User: The target is a ribbon-helix-helix domain-containing protein from Alphaproteobacteria, and the binder is an antibody Fv with chains VH and VL, each numbered sequentially.
Target sequence: MSSPADQPGAGSVSSLLARLGQDRDRLAPRKRSVRIRGHATSFSLEEPFWQALRRLAAAEGLSLAELVARVDEARGPLNLSAALRVVVLWAQAGLSPTADPDFREPTGGHRR
Starting binder, the first template: VH: EVKLEESGGGLVQPGRSMKLSCVASGFDTEDYLANWVRQSPEKGLEWIAQILQEDFDGETYYSDSVKGRFTISRDDSKSSVYLQMKNLRSEDMGIYYCTWIGEGEANWGQGTSVTVSS VL: DVVMTQTPLSLPVSLGDQASISCRSSQSLVDRNGEIYLHWYLQKPGQSPKLLIHRASNRASGVPDRFSGSGSGTDFTLKISRVEAEDLGVYFCSQDLYLPITFGGGTKLELK

Structure prediction before any mutation:
């Protein structure tokens, strides 16, 4: 029986690098010009990040424009493409304040 | 090579309707937003309508001069953008261009002429 | 609406001359990220407009280096270092930061 590392999609470094090598010409960042909140904006995302951003918007019940607008408002000094990648990474990793065992409920007694 | 071909223009009576089409080749239209722009001697270049990529719900915008009368639409499976024009007026006369806008690119067709004559 | 004012309206030249065209906007064309949304087009007789300069200073593909753009905020300049016959036509500036997209009235570059 071959190890899981020898199977497609097993998540091993070797299989991830094989996927990268097969797909790298299709993984270039794609620039998108769009209008958000009344003005032009643009950002570049690689296809995996783009698909993850679309999934995140769907999971949150947001339009893609609304999700991008909220990231744009919250990003502070980060450029928009970088901020979008970070948010997508955190969402894919399941990072949330309520998963932190040191998190304290806000004053006022509300459940998280 | 990028090529754009507008069609559907011509002579129309005031109050009537007309539909313009624009077919693109040489790029993936789903990544581009699209506009219609008209040109007349009286007003020069005048933006008419914009439609965003389908990934942004194909959201549409109109100049105040055409809002409620014109409808922009797109079909990326046909690499096309359209302009449905209703209740045409003499001030709508001009050459109509489709444009497809990406970063560092602005692709314009050769234009289709719209003449409104009673 | 953002008003775009071009000067001069007509610019007679001899071949080989330097030419300079001004465009002024009624409000800043710089977004929160420092990106400039001012573009220059050339329309030759019987043709549609063609992009020359995007984002104030970046030459479009295939545009000769005798064309240069400069400016920020509300004041922009297009320069042609040595006018050639194929440069004759009408030059337009345009902004697309805000809707409606607006254009300058044009500058006709023509032989004396």
């Amino acid at each position: 029986m071959s190890s899981p590392a020898d199977q497609p999609g097993a998540g091993s470094v070797s299989s991830l690098l094989a996927r990268l090598g097969q797909d790298r010409d299709r993984l270039a960042p794609r620039k998108r010009s769009v209008r958000i909140r009344g003005h032009a904006t643009s950002f570049s995302l690689e296809e995996p990040f783009w698909q993850a951003l679309r999934r995140l918007a769907a999971a949150e019940g947001l339009s893609l424009a609304e999700l991008v607008a909220r990231v744009d408002e919250a990003r502070g000094p980060l450029n928009l493409s970088a901020a979008l990648r970070v948010v997508v990474l955190w969402a894919q990793a399941g990072l949330s304040p309520t998963a932190d065992p040191d998190f304290r409920e806000p004053t006022g007694g509300h459940r998280r | 090579e990028v090529k754009l071909e507008e069609s559907g223009g011509g002579l129309v009576q005031p109050g009537r309707s007309m539909k313009l089409s624009c077919v693109a080749s040489g790029f993936d239209t789903e990544d581009y937003l699209a506009n219609w722009v008209r040109q007349s001697p009286e007003k020069g270049l005048e933006w008419i309508a914009q439609i965003l990529q389908e990934d942004f719900d194909g959201e549409t915008y109109y100049s105040d001069s055409v809002k409620g009368r014109f409808t922009i639409s797109r079909d990326d499976s046909k690499s096309s953008v359209y302009l449905q024009m209703k209740n045409l007026r003499s001030e709508d006369m001009g050459i109509y261009y489709c444009t497809w806008i990406g970063e560092g690119e602005a692709n314009w067709g050769q234009g289709t002429s719209v003449t409104v004559s009673s | 609406d953002v008003v775009m004012t071009q000067t001069p309206l007509s610019l007679p030249v001899s071949l080989g001359d330097q030419a300079s065209i001004s465009c002024r906007s009624s409000q800043s064309l710089v977004d929160r990220n420092g990106e400039i949304y001012l573009h220059w087009y050339l329309q030759k007789p019987g043709q549609s407009p063609k992009l020359l300069i995007h984002r104030a200073s970046n030459r479009a593909s295939g545009v000769p280096d005798r064309f240069s753009g400069s400016g920020s905020g509300t004041d922009f300049t297009l320069k042609i270092s040595r006018v050639e016959a194929e440069d004759l036509g009408v030059y337009f500036c345009s902004q697309d930061l805000y809707l409606p997209i607006t254009f300058g009235g044009g500058t006709k570059l023509e032989l004396k």
Every structure and every binding outcome discussed here is computed, not measured, so real experiments could disagree. The first step combines Asp31Tyr in CDR-H1 and Gln50Glu in CDR-H2 of VH with Asp31Trp in CDR-L1 of VL. In the template, VH Asp31 forms a salt bridge with target Arg30, VH Gln50 hydrogen-bonds to target Arg35, and VL Asp31 only grazes target Ala40. Should I expect these mutations to leave binding to the target intact, or change it?

Reply: Change it, for the worse, according to the prediction. The template stays as it was. None of the new side chains is placed reliably, so their contacts can't be read. Tyr31 has no charge to offer Arg30, which may be part of the cost, but the three mutations came together and none can be blamed alone.

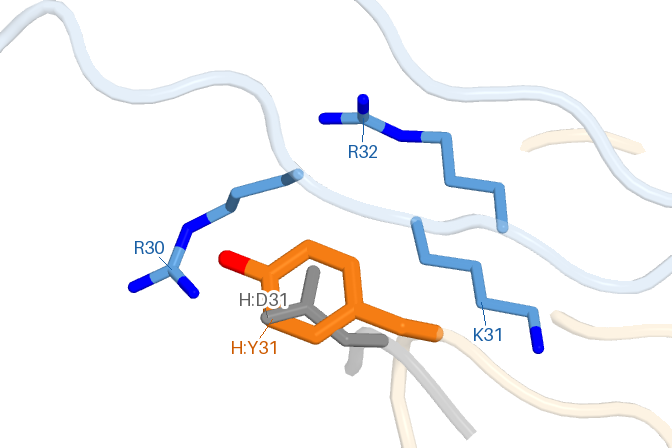
Close-up of VH Asp31Tyr beside target Arg30, Lys31 and Arg32, with the old side chain in gray, the new one in orange and the target in blue. These views use one predicted model apiece and draw its polar contacts as dashes; the discussion ignores those that don't recur across predictions.

User: The next step takes VH Phe56Tyr in CDR-H2 with VL Asp31Tyr and Tyr37Leu in CDR-L1. Phe56 sits among target Val34, Ile36, Phe43, Trp50, Leu64 and Ala65, a greasy patch shared by strand and helix residues. VL Tyr37 rests against target Ala40, and VL Asp31 still has only its slight touch there. True or false: with these mutations, the binder no longer binds the target as well as the template.

Reply: True, it is predicted to bind much less well, and the template is kept. The model doesn't settle on a placement for any of the three new residues. The contacts therefore don't explain the large drop, and it can't be pinned on one mutation.

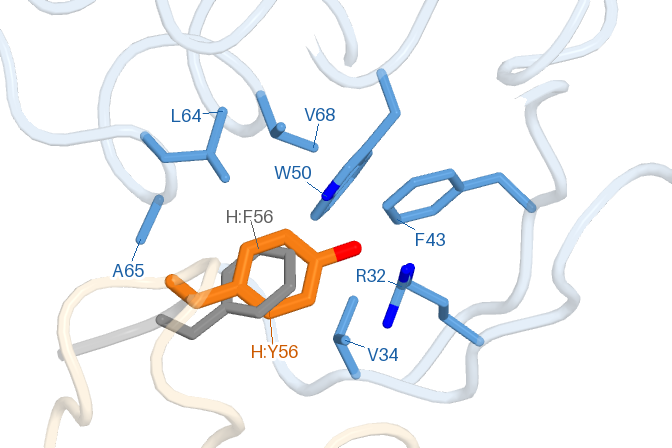
Close-up of VH Phe56Tyr near target Val34, Phe43, Trp50, Leu64 and Ala65.

User: Now Phe56Tyr returns with a different partner, Asp55Glu, both in CDR-H2 of VH. Asp55 hydrogen-bonds to target Trp50, lies against its ring and forms a salt bridge with target Arg54. Phe56 fills the same greasy patch as before. Would you be able to tell me whether this pair damages the interface between the binder and the target?

Reply: No, binding likely holds at about the same level in the prediction, and the template isn't replaced. Glu55 keeps its hydrogen bond and its packing with Trp50 but loses the salt bridge with Arg54. Tyr56 hydrogen-bonds to the backbone of target Ser33 and touches Ser33, Val34 and Trp50, giving up the deeper greasy contacts. Elsewhere, VH loses the Asp31 salt bridge, the Gln50 hydrogen bond and the Leu52 packing, while VL Asp31 gains a hydrogen bond to the backbone of Ser42 and VL Glu35 a salt bridge with Lys31. These gains and losses may roughly cancel. The result also suggests that Tyr56 need not be ruinous in every setting.

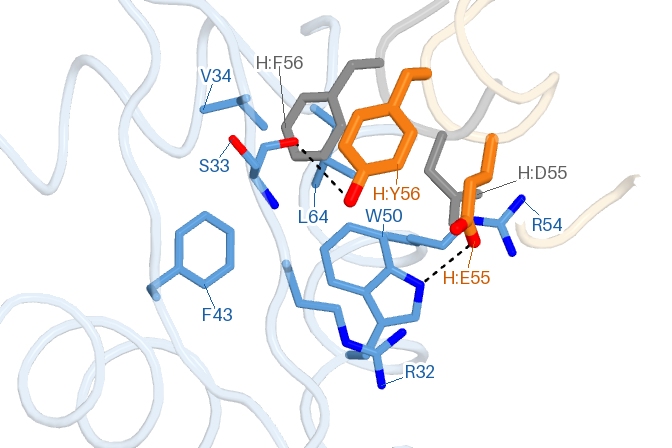
Close-up of VH Asp55Glu and Phe56Tyr near target Ser33, Val34, Trp50 and Arg54.

User: The following step puts a much smaller residue at the same spot, VH Phe56Ser, together with VL Asp31Gly. The old residues are the template's: Phe56 in the greasy patch, VL Asp31 lightly touching Ala40. Do these mutations reduce the binder's affinity for the target?

Reply: Yes, the prediction is that they reduce it, so the template stands. Neither new residue has a dependable position in the model. Serine is small and polar, so it probably can't fill the space that the phenylalanine ring covers, though the glycine came along too.

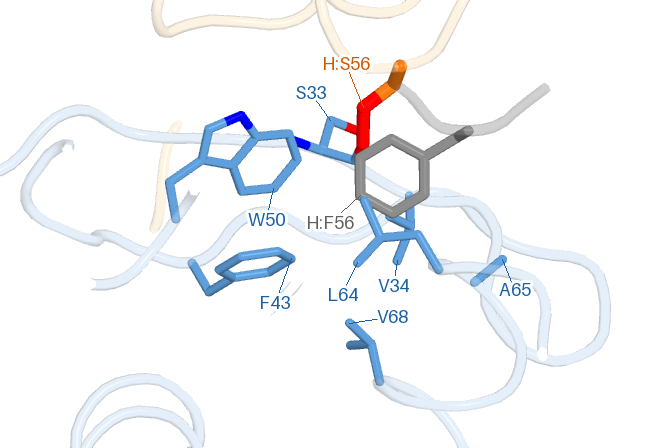
Close-up of VH Phe56Ser near target Val34, Phe43, Trp50, Leu64 and Ala65.

User: Next come VH Leu52Phe in CDR-H2 and VL Leu99Asp in CDR-L3. Both leucines lie against the side chain of target Arg35, one from each chain. Statement: these mutations would impair recognition of the target. True?

Reply: True, recognition is predicted to be impaired, and the template is unchanged. The new side chains again lack a trustworthy placement. An aspartate near an arginine might look attractive on charge, but it gives up leucine's greasy bulk, which is one possible cost. The bulkier Phe52 could matter as well, and this step can't separate them.

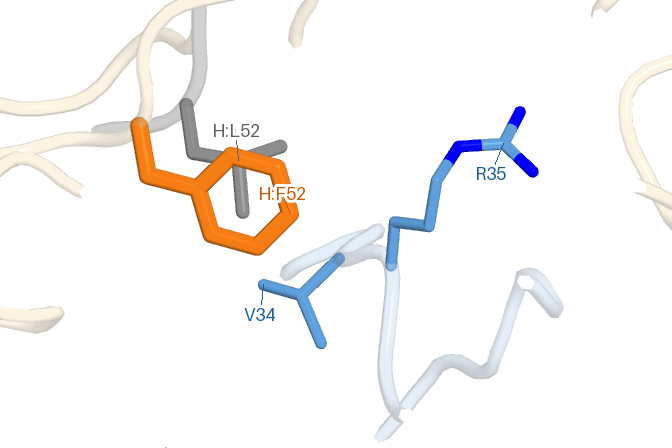
Close-up of VH Leu52Phe near target Val34 and Arg35.

User: This step joins VH Asp28Ser and Asp31Glu, both in CDR-H1, with VL Tyr37Lys in CDR-L1. Asp28 makes only faint contact with target Arg30, Asp31 holds its salt bridge with Arg30, and VL Tyr37 leans on Ala40. Should I expect them to leave binding to the target intact, or change it?

Reply: Change it, for the better, in the prediction. All three mutations are carried into the new template. Glu31 keeps the salt bridge with Arg30, Ser28 has no lasting contact, and Lys37 lightly touches Ala40, Thr41 and Ser42. Around them, VL Arg32 gains a hydrogen bond through its backbone to Arg75, VL Asn33 one to the backbone of Ser42, and VL Glu35 a salt bridge with Lys31, while VL Arg55 loses its hydrogen bond to Ser42. Glutamate's retained negative charge fits Arg30, but the contacts don't show which mutation brings the gain.

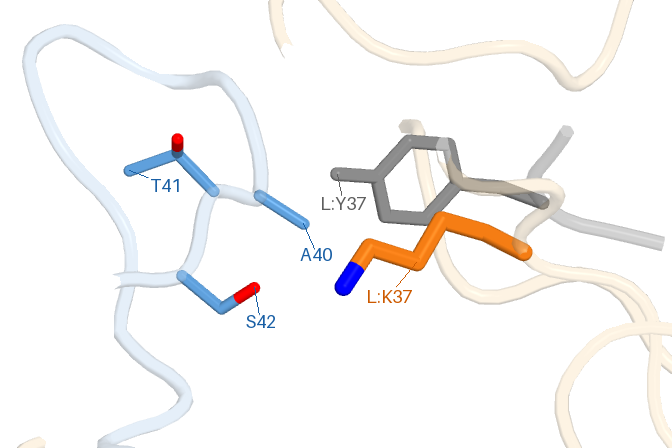
Close-up of VL Tyr37Lys near target Ala40, Thr41 and Ser42.

User: From that template, the next step makes VH Asp55Asn and VL Leu97Arg, the latter in CDR-L3. Asp55 packs against Trp50 and pairs with Arg54. Leu97 hydrogen-bonds through its own backbone to Arg35 and to the backbone of Ala40, and its side chain rests on Ala40. True or false: with these mutations, the binder no longer binds the target as well as the template.

Reply: True, it is predicted to bind far less well, and the template is retained. Asn55 still packs against Trp50 but has only a hydrogen bond to Arg54. Arg97 keeps the backbone link to Ala40 and loses the one to Arg35. VL Lys37 now packs against Ala40, while VL Arg32 loses its bond to Arg75. Together the mutations remove a negative charge and add a positive one at a site rich in arginine, a likely handicap, although their shares are unknown.

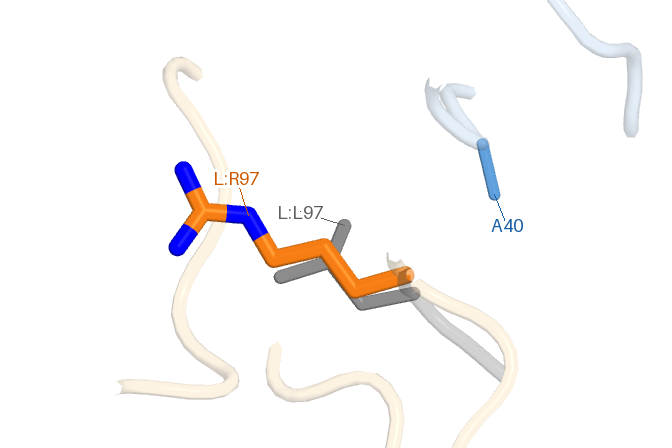
Close-up of VL Leu97Arg near target Ala40.

User: Now VH takes Glu31Trp and Phe56Leu. Glu31 holds the salt bridge with Arg30, and Phe56 occupies the greasy patch around Trp50. Would you be able to tell me whether this damages the interface between the binder and the target?

Reply: Yes, binding likely suffers, and by a large margin in the prediction. The template remains. Neither replacement is positioned with confidence. Tryptophan can't supply the negative charge that faced Arg30, which is a plausible part of the loss, but the change at 56 is tied up in the same result.

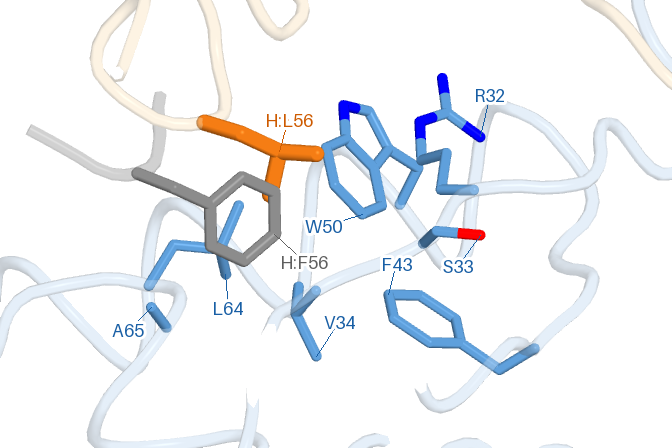
Close-up of VH Phe56Leu near target Val34, Phe43, Trp50, Leu64 and Ala65.

User: The next step pairs VH Leu33Phe in CDR-H1 with VL Leu97Asn. In the current template, VH Leu33 packs against target Val34, and VL Leu97 has its two backbone hydrogen bonds and its contact with Ala40. Do these mutations reduce the binder's affinity for the target?

Reply: Yes, the prediction says they reduce it, and the template is untouched. Phe33 does reach both Ser33 and Val34, and VH Glu103 gains a hydrogen bond to Ser33, but Phe56 loses touch with Ile36. Asn97 merely brushes Arg35, Gly38, His39 and Ala40, without the earlier hydrogen bonds. Trading greasy leucine for polar asparagine may explain the weaker hold on Ala40, though not necessarily the whole result.

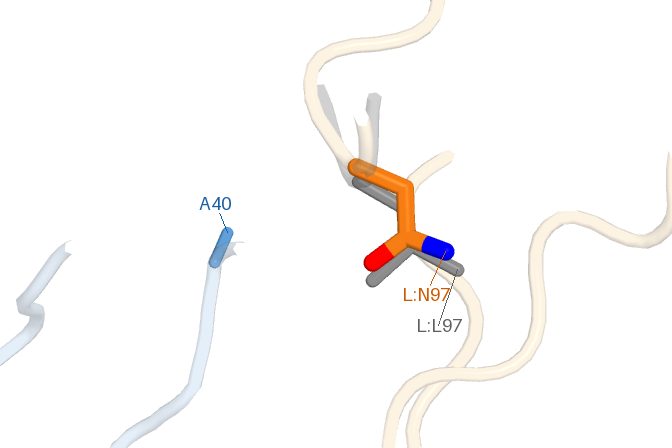
Close-up of VL Leu97Asn near target Ala40.

User: Here VH Leu52Trp comes with VL Asn33Ser and Leu99Gln. VH Leu52 and VL Leu99 both cover Arg35, while VL Asn33, in CDR-L1, hydrogen-bonds to Thr41, Arg75 and the backbone of Ser42. Statement: these mutations would impair recognition of the target. True?

Reply: True, recognition is predicted to be badly impaired, and the template doesn't change. No reliable contacts can be described for the new residues. Serine is shorter than asparagine and may not reach all the same partners, but any of the three could contribute.

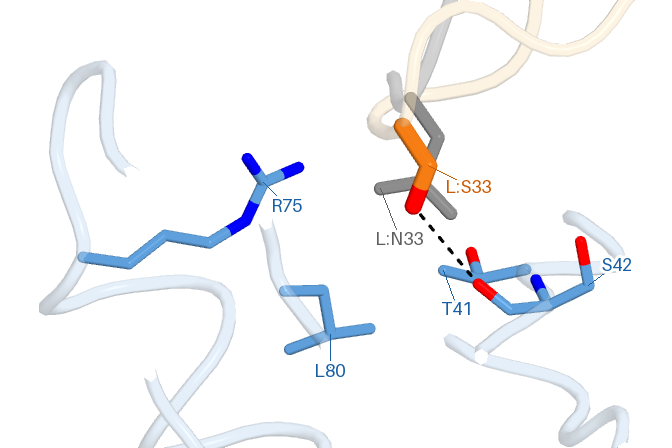
Close-up of VL Asn33Ser near target Thr41, Ser42, Arg75 and Leu80.

User: The next step is VL Asn33Asp with VL Arg55Glu in CDR-L2. Asn33 has the hydrogen bonds just described, and Arg55 sits close to target Lys31, positive facing positive. Should I expect them to leave binding to the target intact, or change it?

Reply: Change it, for the better, by prediction, and both mutations enter the template. Asp33 forms a salt bridge with Arg75, packs against Asn79 and hydrogen-bonds to the backbone of Leu80. Glu55 pairs with Lys31. In VH, Glu31 gains a salt bridge with Arg32, and Glu103 trades its packing on Lys31 for a salt bridge with Arg30. VL Arg32 now packs against Arg75, losing its backbone bond there. New negative charges facing basic residues are the likely reason, with the two contributions unseparated.

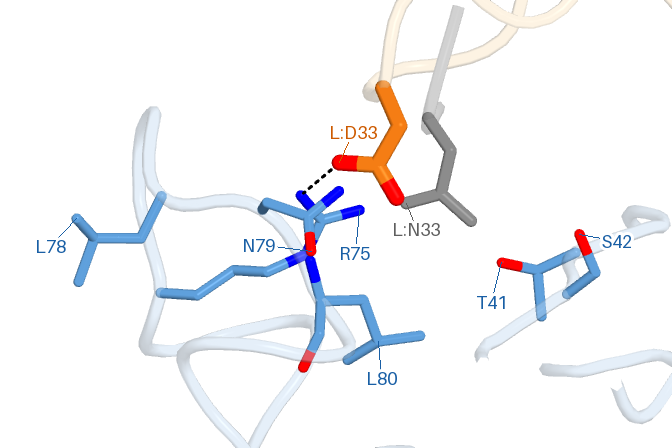
Close-up of VL Asn33Asp near target Ser42, Arg75, Asn79 and Leu80.

User: Now VL changes at Asp33Tyr and Tyr98Pro. Asp33 has the salt bridge with Arg75 and its contacts with Asn79 and Leu80, and Tyr98, in CDR-L3, packs against His39. True or false: with these mutations, the binder no longer binds the target as well as the template.

Reply: True, it is predicted to bind less well, and the template holds. Tyr33 finds plenty to touch: Thr41, Asp72, Arg75 and Leu80, with a hydrogen bond to Asp72. Pro98 only skims Arg35. VH Glu103 packs on Lys31 and VL Arg32 on His39, but VH Glu31 loses its pairing with Arg32, Phe56 its contact with Ile36, and VL Arg32 its hydrogen bond to the backbone of Asp72. Tyrosine can't replace aspartate's charge opposite Arg75, which probably hurts, though the proline may too.

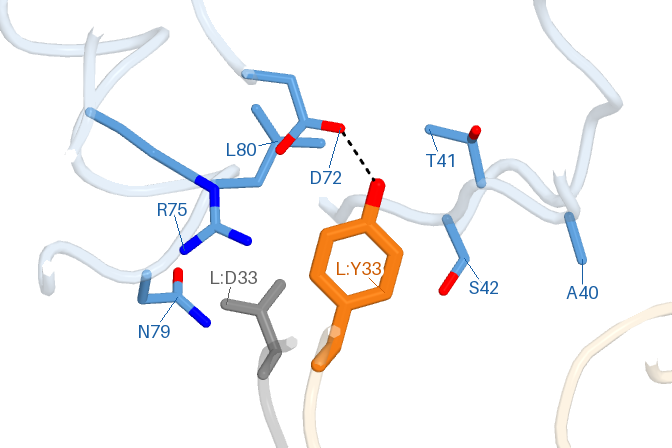
Close-up of VL Asp33Tyr near target Thr41, Asp72, Arg75 and Leu80.

User: This step sets VH Phe56Leu and Asp57His, both in CDR-H2, beside VL Asp33Glu. Phe56 fills its greasy patch, now touching Val68 too, Asp57 lightly meets Ser63 and Ala65, and VL Asp33 keeps the contacts it has in the template. Would you be able to tell me whether this damages the interface between the binder and the target?

Reply: Yes, binding likely suffers, with a large predicted drop, and the template survives. The model can't place the new side chains dependably. Leucine is greasy but smaller than phenylalanine and has no ring, so it may fill the patch poorly. The other two mutations remain possible contributors.

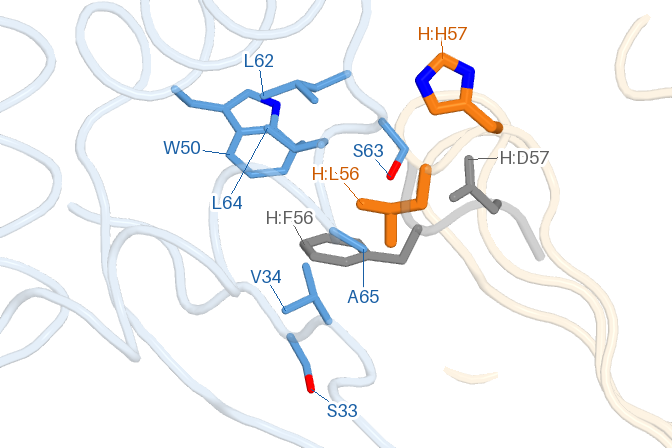
Close-up of VH Phe56Leu and Asp57His near target Val34, Trp50, Ser63, Leu64 and Ala65.

User: Then come VH Leu33Met and Leu52Val. Leu33 packs against Ser33 and Val34, and Leu52 against Arg35. Do these mutations reduce the binder's affinity for the target?

Reply: No, they raise it in the prediction, and both join the template. Met33 keeps the contacts with Ser33 and Val34, and Val52 touches Val34 as well as Arg35. Nearby in VH, Gln53 now packs against Val34, and Glu59 and Tyr61 hydrogen-bond to the backbone of Arg37. VL Glu35 loses a hydrogen bond to Ser42, and Leu97 its backbone link to Ala40. Both replacements stay greasy without adding a bulky ring, which may suit this strand, but their effects aren't separated.

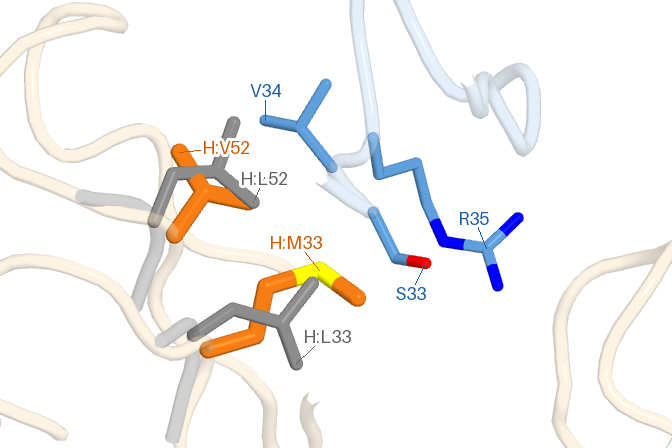
Close-up of VH Leu33Met and Leu52Val near target Ser33, Val34 and Arg35.

User: Which design finishes as the best, and what does this target want from a binder?

Reply: The last template is the overall best, predicted to bind far better than the starting design.
Final binder: VH: EVKLEESGGGLVQPGRSMKLSCVASGFSTEEYMANWVRQSPEKGLEWIAQIVQEDFDGETYYSDSVKGRFTISRDDSKSSVYLQMKNLRSEDMGIYYCTWIGEGEANWGQGTSVTVSS VL: DVVMTQTPLSLPVSLGDQASISCRSSQSLVDRDGEIKLHWYLQKPGQSPKLLIHEASNRASGVPDRFSGSGSGTDFTLKISRVEAEDLGVYFCSQDLYLPITFGGGTKLELK

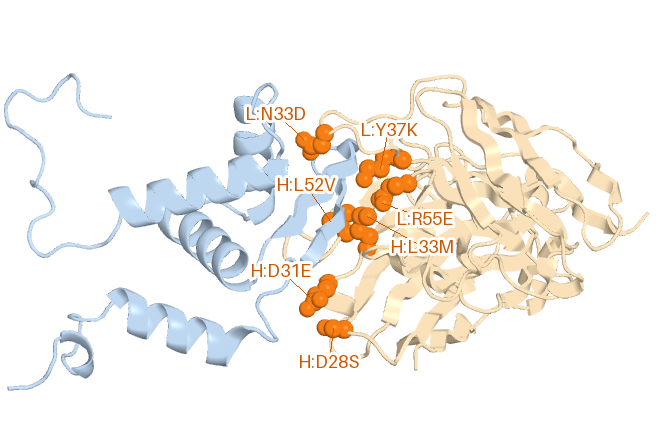
The whole final complex, with the target in pale blue, the binder in pale orange and the side chains that differ from the start as orange spheres.

The predictions favor three things. First, a greasy anchor at VH 56, among Val34, Ile36, Phe43, Trp50, Leu64 and Ala65. Phenylalanine stays throughout; serine and leucine appear only in losing combinations, while tyrosine holds level in one pairing and falls far behind in another.

Second, negative charge facing the target's basic residues. VH 31 favors aspartate or glutamate near Arg30, VL 33 aspartate near Arg75, and VL 55 glutamate near Lys31. At VH 55, aspartate pairs with Arg54; glutamate is tolerated in one pairing, while asparagine appears in a losing one. Glutamate at VL 33 was tried only alongside other changes in a losing set, so it remains unsettled.

Third, modest greasy side chains along the strand around Val34 and Arg35. Methionine at VH 33 and valine at VH 52 belong to the best design, whereas phenylalanine at either position, or tryptophan at 52, comes with losses. Leucine is the safer choice at VL 97 and 99, since every polar or charged replacement tried there sits in a losing combination.

What to avoid, then, is shrinking the anchor, removing acids that face arginine or lysine, and adding bulky rings at VH 33 or 52. Positive charge needs care rather than a ban: arginine at VL 97 accompanies a large loss, yet lysine at VL 37 is part of the best design. Most mutations were tested in company, so these are leanings, not isolated effects.